The starting design was a 93-residue minibinder, modelled against the molybdopterin synthase catalytic subunit from Botrimarina.

Target sequence: MSDSAISVQLVTGPIGPSRPLLACDAGAVLLFEGIVRPTENGEPLDALDYEAYEPLTTRELQRLANRTLTDFGLIAMRVEHSVGCVAAGQVSFRLIVAAAHRAEAIGAIDRFINQMKQSIPLWKMPVYRLSND

Starting binder sequence: GKIIDIKINVKSNLSEEEAKKLAEKVEEIVEKEVKKLAKEAGLKFLRLPGKPKVSISPSGKIKVNRGHFAVLDEDDNLLIFVKPTLIVRKPKN

The binder's third and fourth strands lay against the target around M125, P126 and Y128, with binder S57 and S59 hydrogen-bonded to target E43 nearby. Binder I3 made a backbone hydrogen bond to target Q118, while binder L48, L78 and F81 covered a largely hydrophobic patch formed by target Y53, L56, P121 and W123. Nobody measured binding: every structure and outcome here was computed.

The first variant changed S to V at position 55, and came out level with its parent, the best design so far, in the prediction. This strand serine had hydrogen-bonded to the backbone of target P126. Valine rested against M125, P126 and Y128 instead, perhaps an even trade of polar contact for packing.

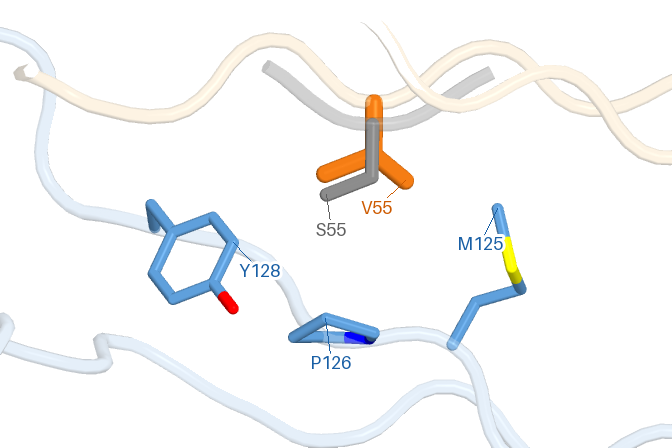
S to V at position 55 beside target M125, P126 and Y128, with the old side chain gray, the new one orange and target residues blue. Throughout, dashed lines are the polar contacts of just the one model drawn; the discussion ignores those that don't recur across predictions.

Mutating K to V at position 61 and K to H at position 63 left the prediction about where it was. Neither residue at 61 held a steady contact, and histidine leaned on target M125 as lysine had.

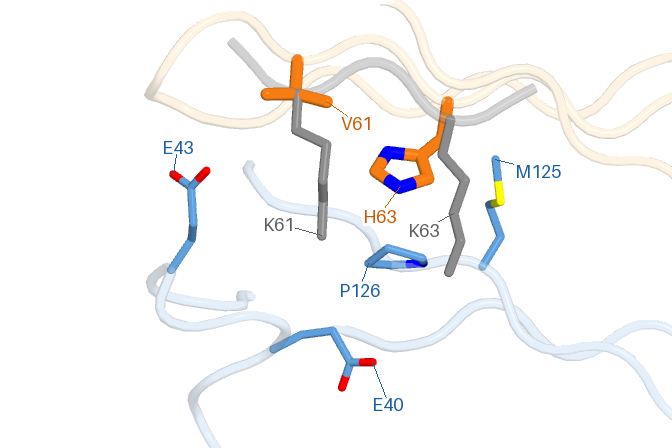
K to V at position 61 and K to H at position 63, with target E40, E43, M125 and P126.

The next variant combined I to V at position 3, L to F at position 78 and F to Y at position 81, and finished even. Valine kept the backbone bond to target Q118 but lost I120 and P121. Phenylalanine at 78 kept target E60 and exchanged P121 for L56, while tyrosine touched only P121. The contacts do not explain why thinner packing cost nothing.

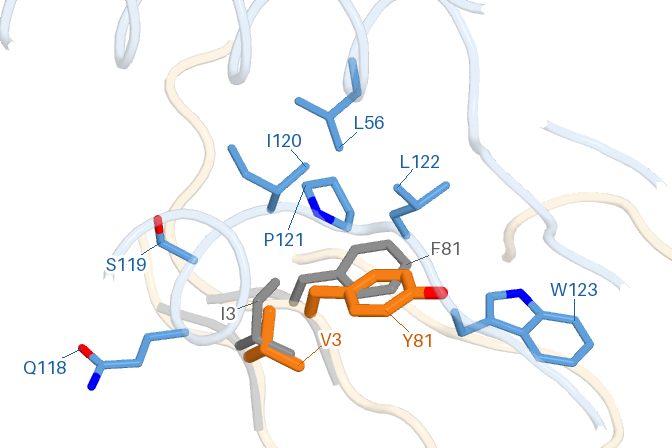
I to V at position 3 and F to Y at position 81, near target L56 and Q118 through W123.

L to G at position 48, D to A at position 76 and K to R at position 83 together also tied with the parent. Glycine gave up leucine's packing and only grazed target Y53, which binder P49 now met. Alanine kept the bond to target R59, which needed only its backbone, and arginine replaced lysine against W123.

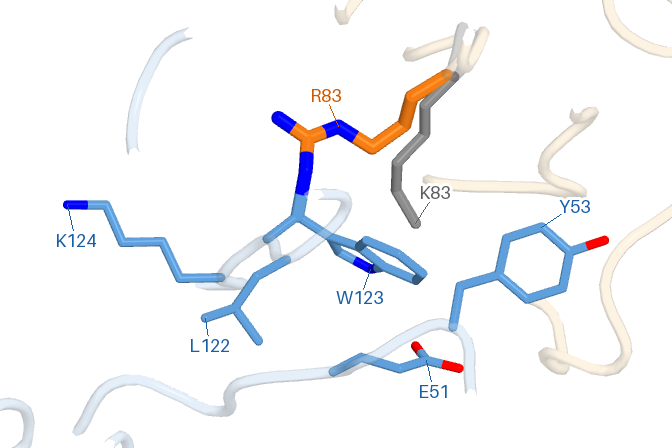
K to R at position 83, with target E51, Y53 and W123 among its neighbours.

With K to T at position 2 and S to R at position 59, the prediction hardly moved. Lysine had only brushed target Q118, and threonine held nothing steadily. Arginine lost serine's hydrogen bond to target E43, suggesting that this bond was dispensable.

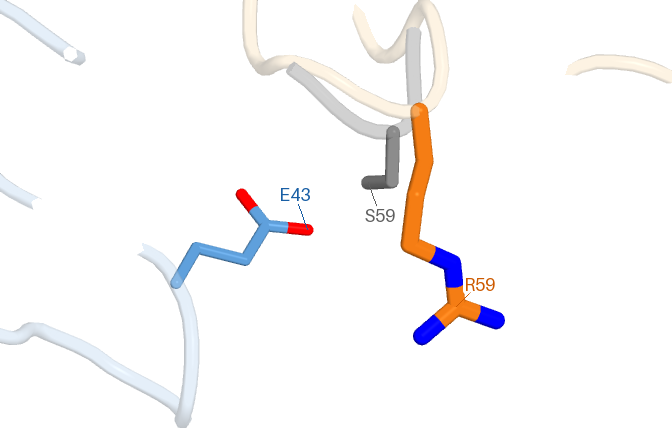
S to R at position 59, with target E43.

I to Q at position 3, paired with K to R at position 83, came out neither ahead nor behind. Glutamine traded isoleucine's packing for contact with target W123, which position 83 also still touched. The backbone bond to Q118 survived, and may have mattered more than the side chain.

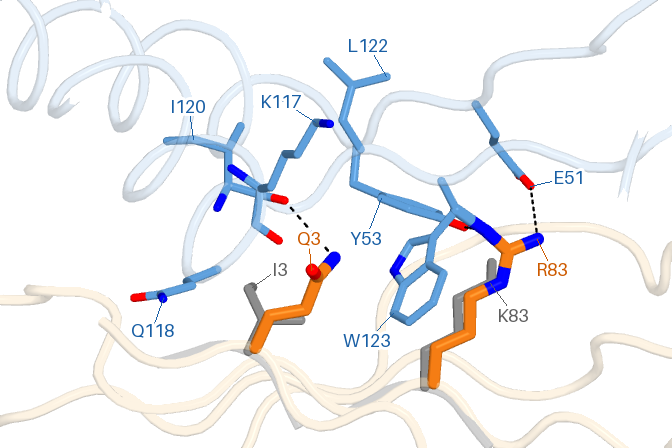
I to Q at position 3 and K to R at position 83, near target Y53, Q118, I120 and W123.

A variant with S to R at position 59, K to H at position 61 and D to E at position 76 stayed level too. This time arginine formed a salt bridge with target E43, while histidine found no steady partner. Glutamate added a salt bridge to target R59 and a backbone bond to target R63. Exposed charge pairs compete with water, which may be why they brought no gain.

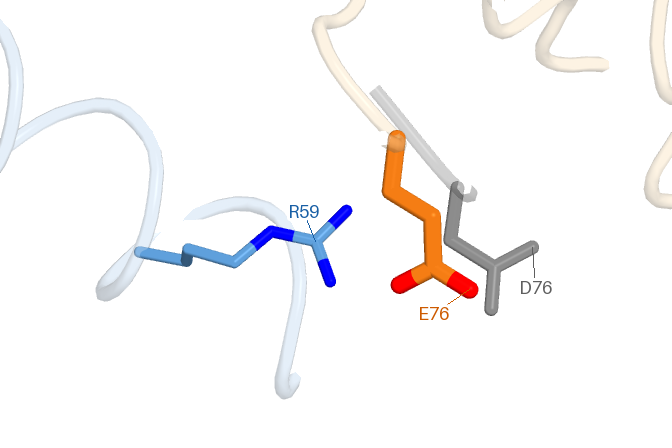
D to E at position 76, with target R59.

K to I at position 63, on its own, came out ahead in the prediction and became the parent. Lysine had packed on target M125, whereas isoleucine reached P126 as well. A branched hydrophobic side chain suits a strand, and probably fitted these nonpolar neighbours better than lysine or histidine. Elsewhere, binder D5 met target W123, and binder K61 formed a salt bridge with E43.

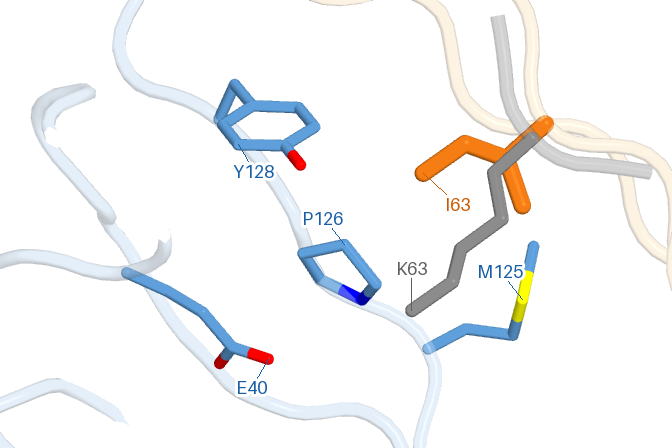
K to I at position 63, with target E40, M125, P126 and Y128.

L to W at position 48, S to V at position 57 and S to K at position 59 fell behind that new parent. Tryptophan kept target Y53 and L56 and added a hydrogen bond to the backbone of E54. However, both serines' bonds to target E43 disappeared, as did binder I3's backbone bond to Q118. Those losses could explain the drop, though no single mutation could be blamed.

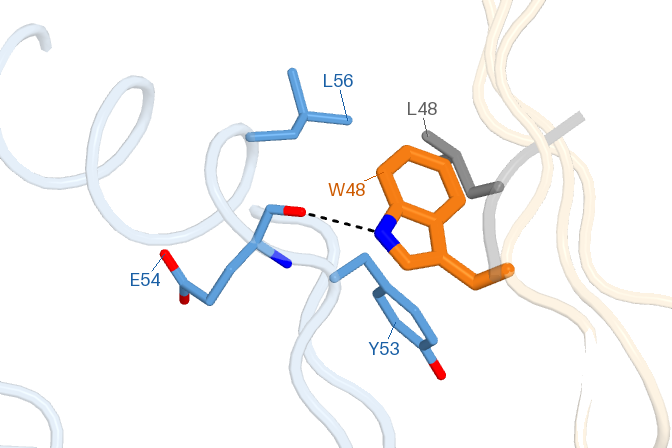
L to W at position 48, with target Y53, E54 and L56.

L to P at position 48, K to R at position 53 and N to Q at position 65 moved ahead in the prediction, and all were carried forward. Proline kept target Y53 but let go of L56. Arginine retained lysine's salt bridge to target D49 and added one to E51, plus a hydrogen bond to the D49 backbone. Glutamine, longer than asparagine, reached the backbone of target K124 while staying on M125. This richer polar network plausibly helped, but the mutations were never separated.

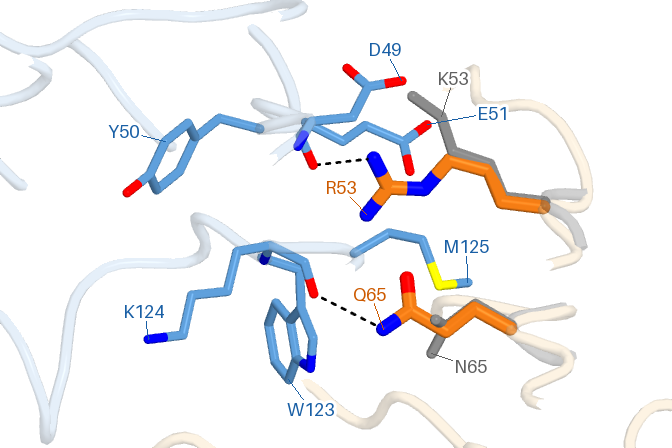
K to R at position 53 and N to Q at position 65, with target D49 through E51 and W123 through M125.

S to H at position 59 with F to Y at position 81 came out behind. Histidine lost the bond to target E43. Tyrosine kept phenylalanine's partners, but binder K83 lost its hydrogen bond and packing with target Y53. Both positions had tolerated change in an earlier parent, so the cause remained uncertain.

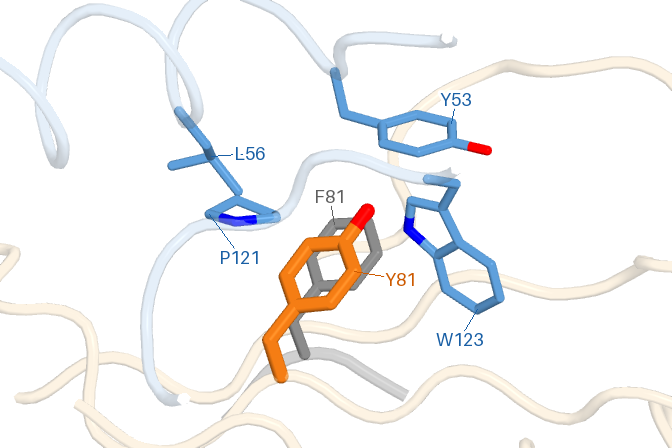
F to Y at position 81, with target Y53, L56, P121 and W123.

Alone, I to V at position 3 made no real difference to the prediction. The shorter side chain lost target P121 but kept its other neighbours and the backbone bond to Q118.

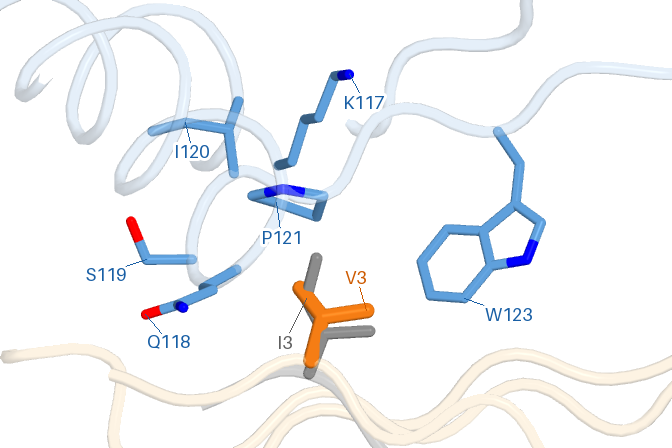
I to V at position 3, with target K117 through P121 and W123.

The single mutation F to D at position 81 ended up behind the parent. Phenylalanine had spanned target Y53, L56, P121 and W123. Aspartate touched P121 and hydrogen-bonded to W123, and binder K83 again lost Y53. A small charged group was probably a poor substitute for a ring on this hydrophobic patch.

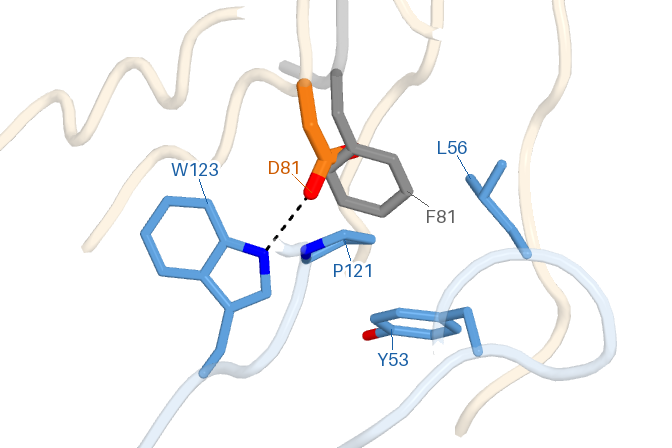
F to D at position 81, with target Y53, L56, P121 and W123.

I to V at position 3 with S to A at position 57 drew level. Valine behaved as it had alone. Alanine stayed against target Y128 without serine's bond to E43, so that bond also seemed individually expendable.

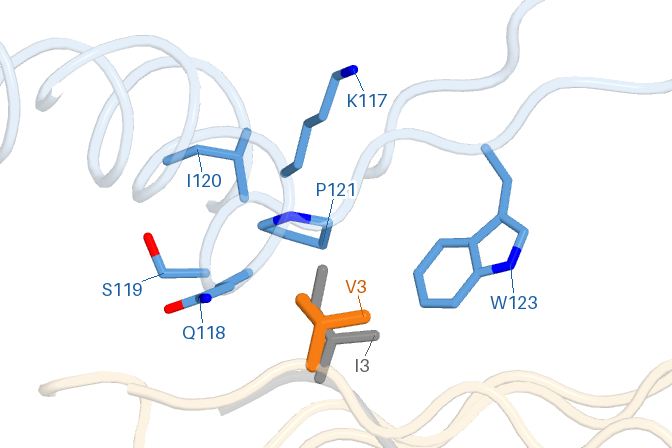
I to V at position 3 in this double mutant, with target K117 through P121 and W123.

L to E at position 46 and K to M at position 61 came out ahead in the prediction, giving a new parent. Position 46 had no steady target contact either way. Lysine had only skimmed target E43 and Y128, while methionine settled against N41 and Y128. Its long, uncharged chain may have reached a surface that valine and histidine had missed, although an indirect effect from 46 remained possible. Binder P48 also picked up target L56, and binder R53 bonded to the W123 backbone.

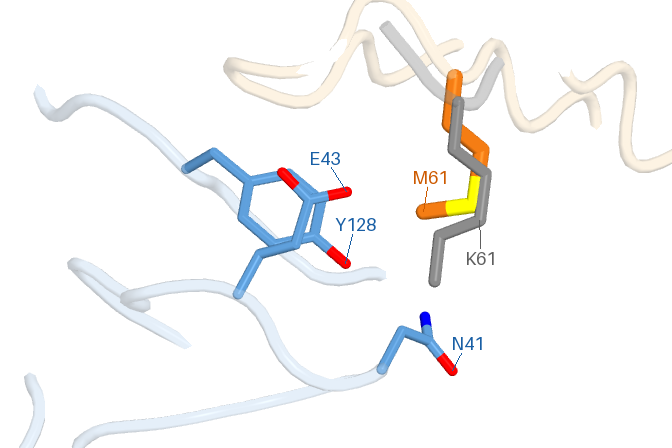
K to M at position 61, with target N41, E43 and Y128.

L to K at position 78 fell far behind in the prediction. This loop leucine had packed on target E60 and P121, with a backbone bond to E60. Lysine held no steady contact, and contacts shifted elsewhere: binder P48 left target L56, and binder K83 lost its bond to Y53 and paired with E51. Since phenylalanine had been tolerated, the position seemed to need a hydrophobic side chain to seat the binder.

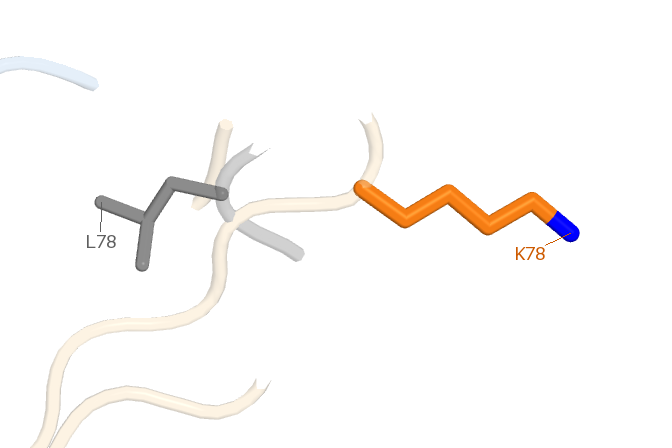
L to K at position 78, with the old binder laid onto the new pose and no target residue close enough to draw.

The best design overall was therefore the parent of that last variant, carrying E46, P48, R53, M61, I63 and Q65. It came out far ahead of the start, with a confidently predicted interface.

Final binder sequence: GKIIDIKINVKSNLSEEEAKKLAEKVEEIVEKEVKKLAKEAGLKFERPPGKPRVSISPSGMIIVQRGHFAVLDEDDNLLIFVKPTLIVRKPKN

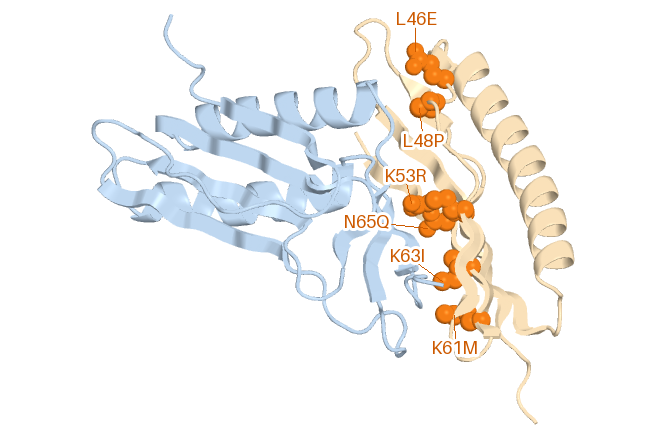
The final complex, with the target pale blue, the binder pale orange and side chains that differ from the start as orange spheres.

For this target, the predictions favored hydrophobic side chains in two areas. One was the patch around target Y53, L56, P121 and W123, served by binder L78 and an aromatic ring at 81, preferably phenylalanine. The other was target M125, P126 and Y128, met by isoleucine at binder position 63 and, less certainly, methionine at 61.

Between them, the favored designs placed long polar side chains, binder R53 and Q65, against the target's D49, E51 and exposed backbone. Binder position 3 accepted several side chains while keeping its backbone bond to target Q118. The predictions argued against lysine at binder position 78, aspartate at 81 and, more tentatively, losing both serine bonds to target E43 at once. Extra salt bridges from binder positions 59 and 76 brought no predicted benefit.